User: The target is TsaE, a tRNA threonylcarbamoyladenosine biosynthesis protein from an unclassified Lysobacter, and the design is a 63-residue minibinder.

Target sequence: MDKFLPNPEATDAFAESLARTQQSPALIWLKGDLGAGKSAFSRAYLRTLGVTGAIKSPTYTLVELYALPDGRQAAHLDLYRLAGPDDVEFLGLPDRASLHIALIEWPEQGAIALGAPDLQIELSMQGEGRDARLTAMNPAAQAWLLRAESALAAL

Starting design: MTLEERKLIRIDELINAFLSRQRSLLRQYRAAGGGDRRQRELKQQAADANLAIRAAVHAVQDQ

How does it sit?

Expert: Every structure and outcome here is inferred by computation, not observed in an experiment. Two binder helices lie across a site made largely of target loops. Along the first, L8, I11 and I15 meet the target's Y60, while F18 and L19 rest on its L62 and L82. The binder's L25, L26 and Y29 gather around the target's F90, joined by K43 and A46 from the second helix, which continues past the target's V63 to L65 strand. Salt bridges link the binder's D12, R23, R30 and D62 to charged target residues.

User: What does N to L at position 50 of the binder do?

Expert: It scores far above the starting design and becomes the incumbent. In the second helix, N50 hydrogen-bonds to the target's L91 backbone and touches L91 and G92. Leucine gives up that bond and packs against the target's V63, G92 and L93, while the binder's R54 gains a hydrogen bond to the V63 backbone and a salt bridge with E64. This mostly nonpolar patch probably suits a hydrocarbon side chain better than an amide.

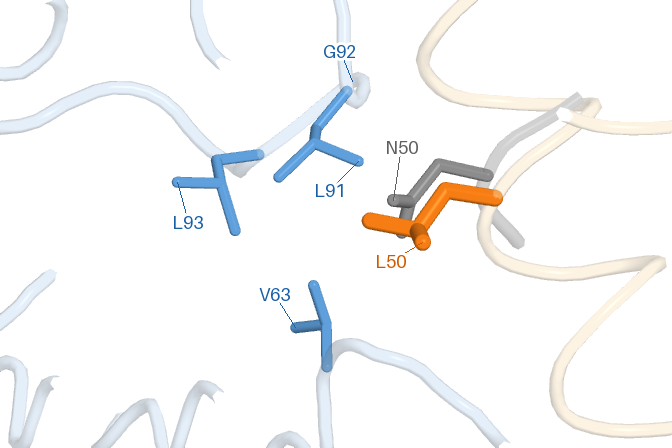
N to L at position 50 near the target's V63, L91, G92 and L93, with the old side chain gray, the new one orange and target residues blue. Here and below, any dashes link polar atoms that lie close in one sampled model; the text goes by what most predictions agree on, which may be fewer bonds.

User: And A to I at position 47, a turn earlier?

Expert: The variant scores far below the incumbent. A47 only grazes the target's G92, and with isoleucine there is no reliable pose to examine. Branching so close to the backbone may fit poorly here, but that is a guess.

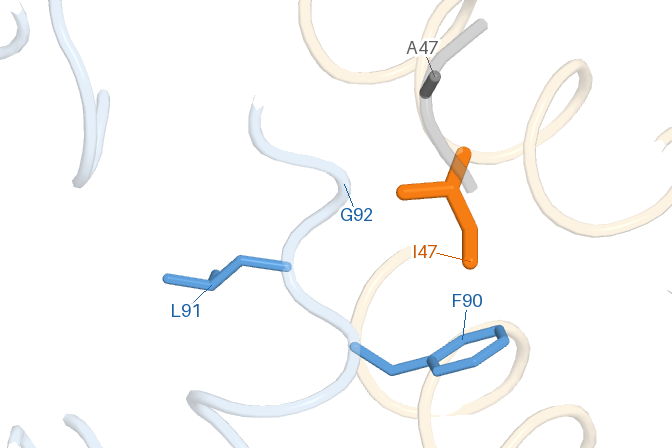
A to I at position 47, overlaid on the earlier pose, with the target's F90, L91 and G92.

User: What about Q to F at position 22, in the first helix?

Expert: This one scores below the incumbent. Q22 hydrogen-bonds to the target's backbone at F90 and L91. Phenylalanine packs against D87, F90 and L91 but cannot make those bonds. Some contacts form elsewhere, while the binder's I15, F18 and L19 each lose one. Exposed loop backbone seems better served by a polar partner.

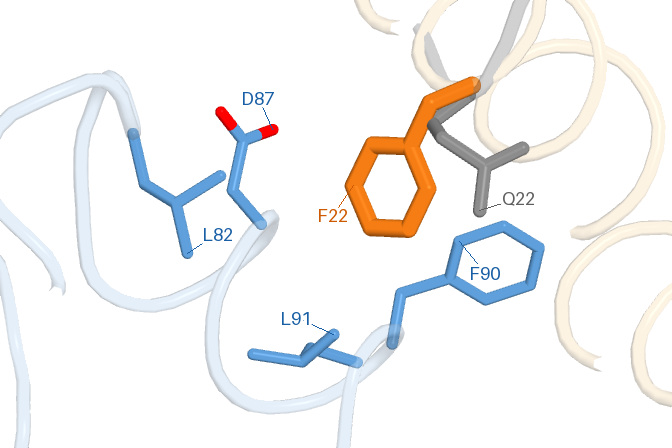
Q to F at position 22, with the old binder overlaid on the new pose, near the target's L82, D87, F90 and L91.

User: How does L to F at position 42 fare?

Expert: It falls far below the incumbent. L42, in the second helix, just brushes the target's F90, and the phenylalanine variant cannot be placed with confidence. The ring might disturb the binder's own packing, though no contacts are available to show it.

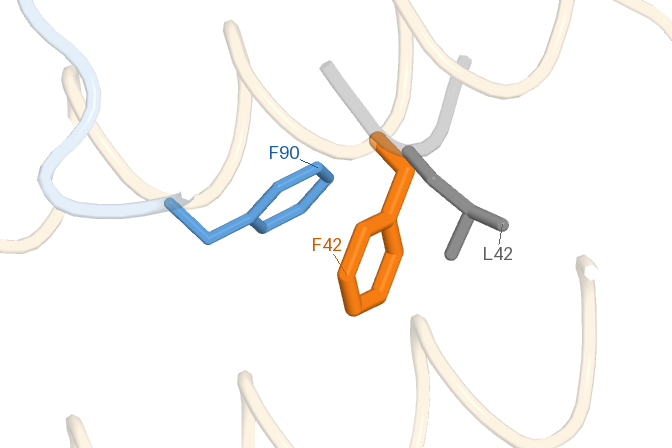
L to F at position 42, overlaid on the earlier pose, with the target's F90.

User: Suppose the edit is F to I at position 18.

Expert: Then the design scores far below the incumbent. F18 reaches from the first helix to the target's L62 and L91, whereas isoleucine keeps no consistent contact. Despite a few gains elsewhere, the binder's I11 and I15 also lose contacts. Being hydrophobic is apparently not enough, and the ring's reach seems to matter.

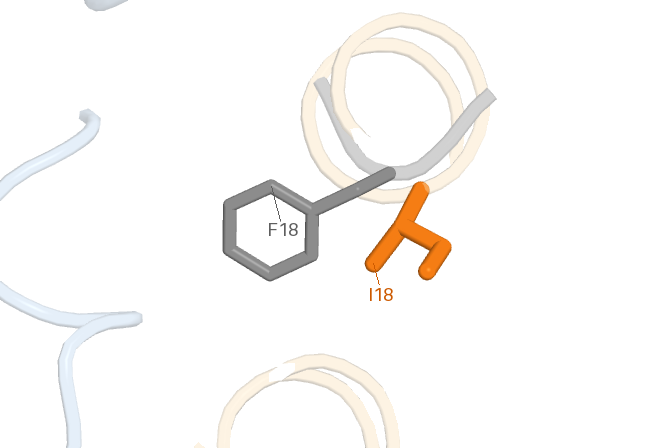
F to I at position 18, with the old binder overlaid on the new pose and no target residue near enough to draw.

User: What happens with L to K at position 8?

Expert: It scores about level with the incumbent, which stays. L8, early in the first helix, leans on the target's Y60, and lysine finds no lasting partner. That peripheral contact appears dispensable.

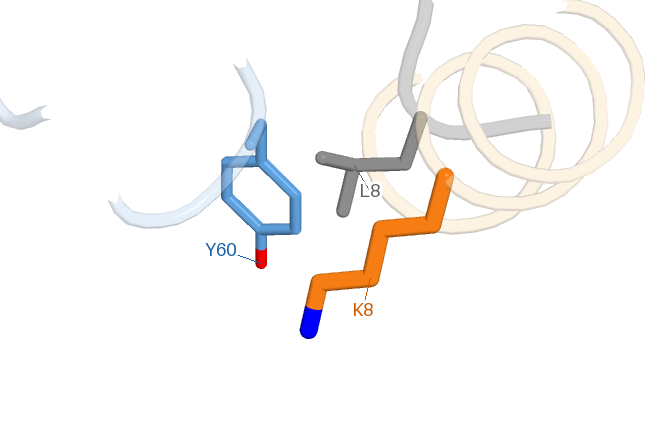
L to K at position 8, with the target's Y60.

User: And I to F at position 15?

Expert: The trial ends far below the incumbent. Here I15, in the first helix, touches the target's L62 and R81. Phenylalanine keeps both and adds L82, so the contacts do not explain the drop. The large ring may crowd the site.

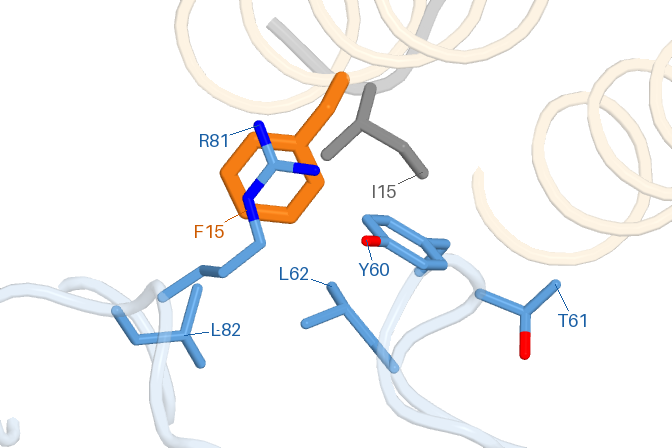
I to F at position 15, with the target's Y60, T61, L62, R81 and L82.

User: What does Q to L at position 61 bring?

Expert: It scores above the incumbent and takes its place, keeping L50. Near the end of the second helix, Q61 hardly reaches the target's Y60, but leucine packs against it. The binder's L42 also gains contact with the target's F90. A nonpolar side chain is plausibly a better cover for the tyrosine ring.

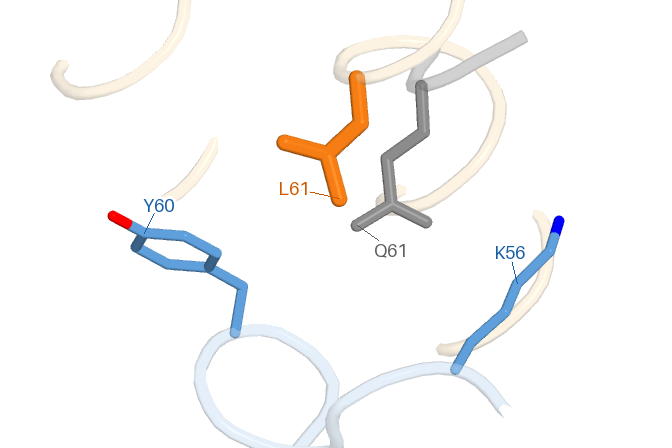
Q to L at position 61, with the target's K56 and Y60.

User: How about I to F at position 53?

Expert: That scores above the incumbent, so the new incumbent carries L50, F53 and L61. I53, in the second helix, has no stable target contact, while phenylalanine reaches the target's T61 and L62, probably filling a gap. The binder's I15 shifts from L62 to Y60, its L42 leaves F90 and its L50 leaves L93, but the exchange is favorable overall.

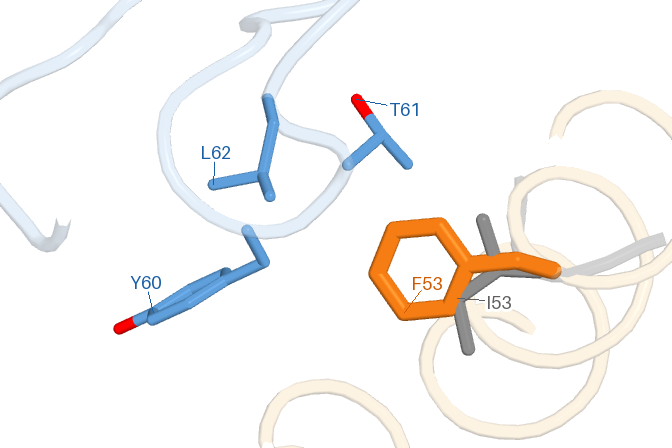
I to F at position 53, with the target's Y60, T61 and L62.

User: What comes of L to Y at position 19?

Expert: The design scores below the incumbent. L19, in the first helix, rests on the target's L82. Tyrosine keeps that contact, adds L62 and hydrogen-bonds to the R81 backbone. However, the binder's I15 loses the target's Y60 and its L26 loses D86, suggesting that making room for the ring unsettles the helix.

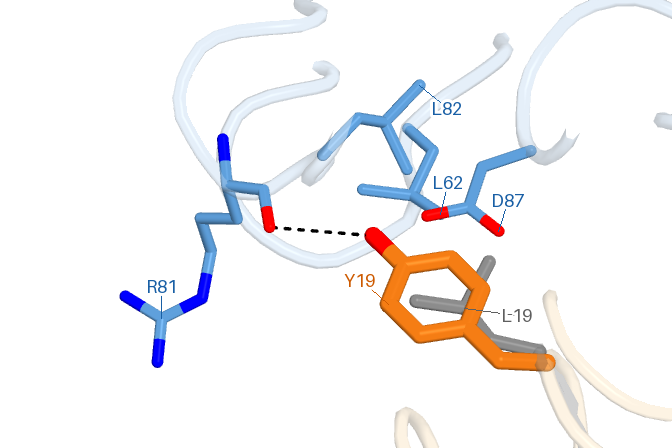
L to Y at position 19, with the target's L62, R81, L82 and D87.

User: Back at position 15, what about I to H?

Expert: It scores much the same as the incumbent and is not kept. I15 now touches the target's Y60 and R81. Histidine touches L62 and R81 and hydrogen-bonds to the R81 backbone, while the binder's L61 loses Y60. Gains and losses may cancel, and this smaller, polar ring is tolerated where phenylalanine was not in the earlier design.

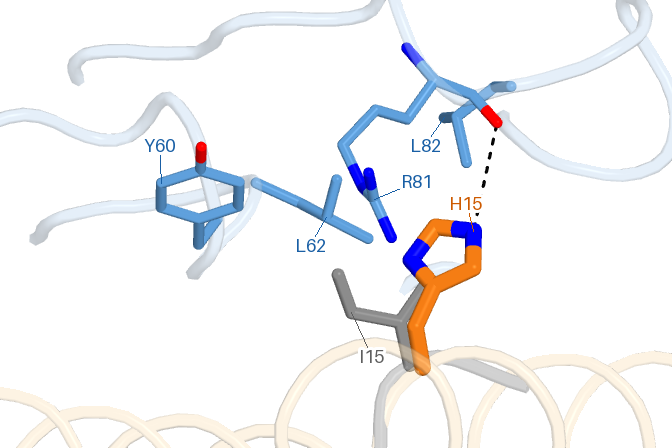
I to H at position 15, with the target's Y60, L62, R81 and L82.

User: And S to E at position 24?

Expert: The score barely moves, and the incumbent stands. Neither side chain at this first-helix position holds a target contact. The salt bridge from the binder's D12 to the target's R81 disappears, with no evident cost.

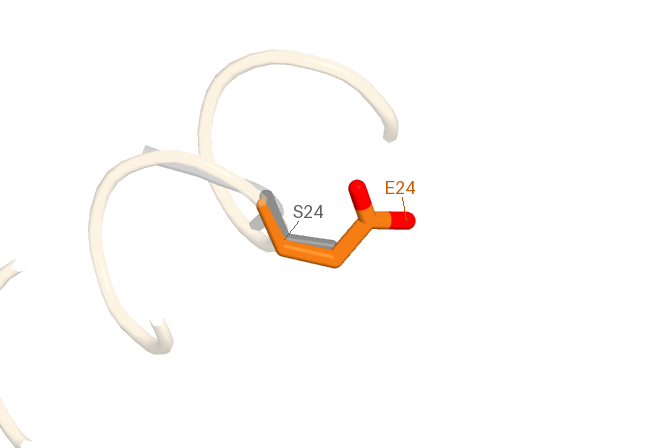
S to E at position 24, with no target residue near enough to draw.

User: What does A to Y at position 47 do?

Expert: It scores on a par with the incumbent, which remains. Alanine skims the target's G92, whereas tyrosine extends to P94 without clear benefit. Size alone therefore seems unlikely to explain the isoleucine result. Shape may matter more, although the two trials start from different incumbents.

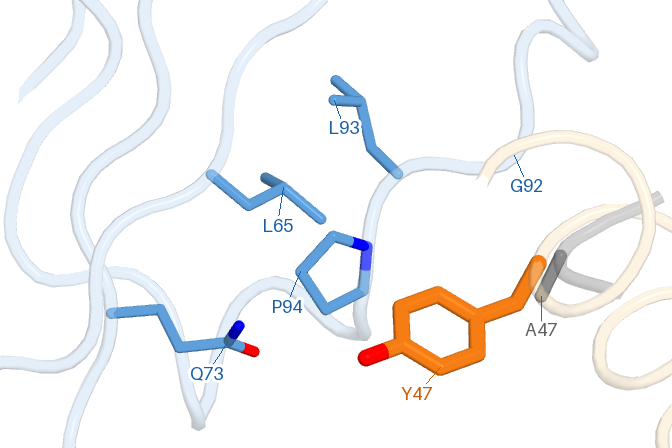
A to Y at position 47, with the target's L65, Q73, G92, L93 and P94.

User: Next door, how does A to S at position 46 do?

Expert: It is roughly tied with the incumbent and is not adopted. Both side chains sit against the target's F90, so there seems to be room for a hydroxyl but no reward for it.

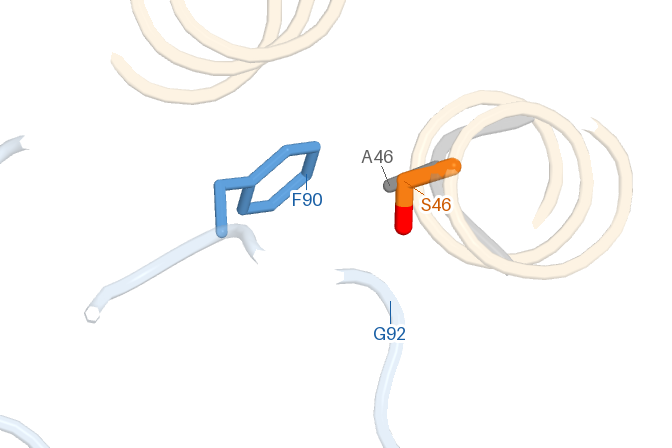
A to S at position 46, with the target's F90 and G92.

User: And I to L at position 15?

Expert: Leucine scores about even with the incumbent, so isoleucine stays. It keeps the target's R81 and trades Y60 for L62. Alongside histidine and phenylalanine, this suggests that moderate size matters more here than exact chemistry.

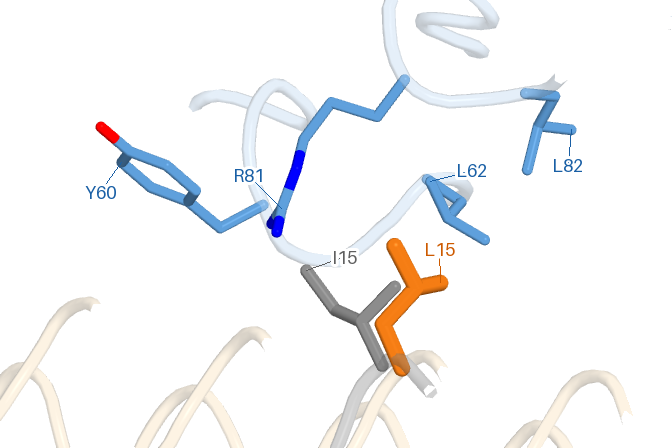
I to L at position 15, with the target's Y60, L62, R81 and L82.

User: What about I to F at position 11?

Expert: There is no real change in score, and the incumbent holds. Either side chain packs from the first helix against the target's Y60, but with phenylalanine the binder's L61 loses its contact there. The ring may simply replace one contact with another.

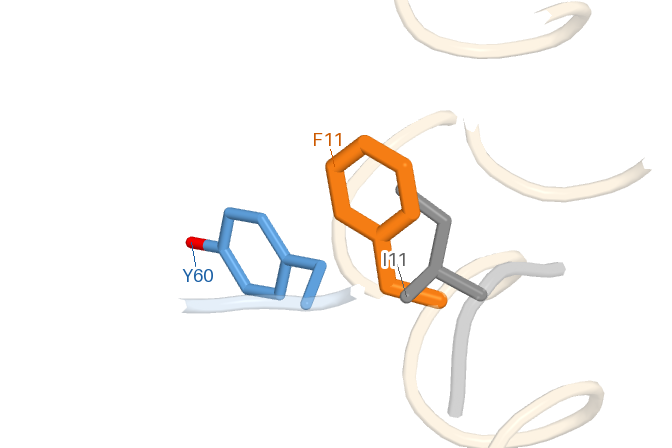
I to F at position 11, with the target's Y60.

User: And A to Y at position 46?

Expert: It lands far below the incumbent. Alanine sits against the target's F90, but tyrosine meets G92 instead. The binder's L25 loses F90, its L19 loses L82, and its Q22 loses the hydrogen bond to L91. Since serine is tolerated, bulk is the likely problem, prying apart a close fit.

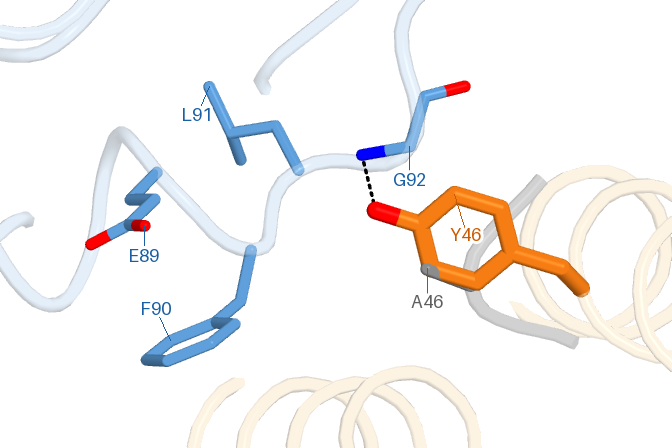
A to Y at position 46, with the target's E89, F90, L91 and G92.

User: Which design comes out best overall?

Expert: The one with N to L at position 50, I to F at position 53 and Q to L at position 61, all in the second helix. It scores far above the start, and its interface is predicted with confidence.

Final design: MTLEERKLIRIDELINAFLSRQRSLLRQYRAAGGGDRRQRELKQQAADALLAFRAAVHAVLDQ

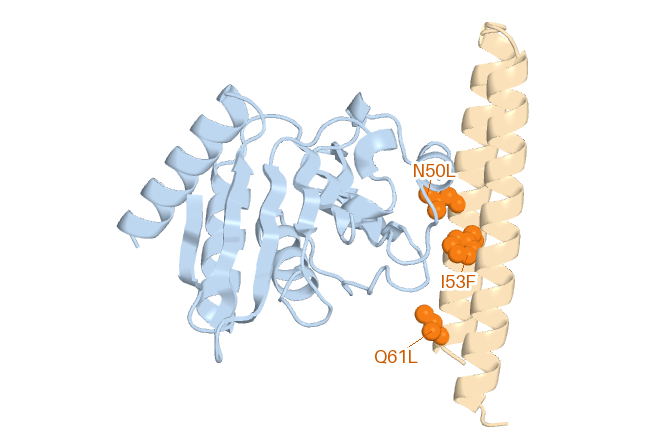
The whole final complex, with the target pale blue, the binder pale orange and side chains that differ from the start as orange spheres.

User: So what does this target want from a binder?

Expert: The predictions favor nonpolar side chains that reach its loops without crowding them: leucine at binder position 50 against the target's V63 and G92, phenylalanine at 53 against T61 and L62, and leucine at 61 against Y60. They also favor keeping the binder's F18 on L62 and L91, a compact leucine at 19, a medium-sized residue at 15, a small one at 46, and Q22 to hydrogen-bond with the backbone of F90 and L91.

The binder's L25, L26, Y29 and K43 surround the target's F90, and its R23, R30 and R54 pair with acidic target residues, though no trial edits these positions. Binder positions 8, 11 and 24 tolerate the edits tried.

The predictions disfavor phenylalanine at binder positions 15, 22 and 42, tyrosine at 19 and 46, and isoleucine at 18 and 47. Extra contacts appear to help when they fill a gap while leaving the modelled fit around F90 and L62 largely intact.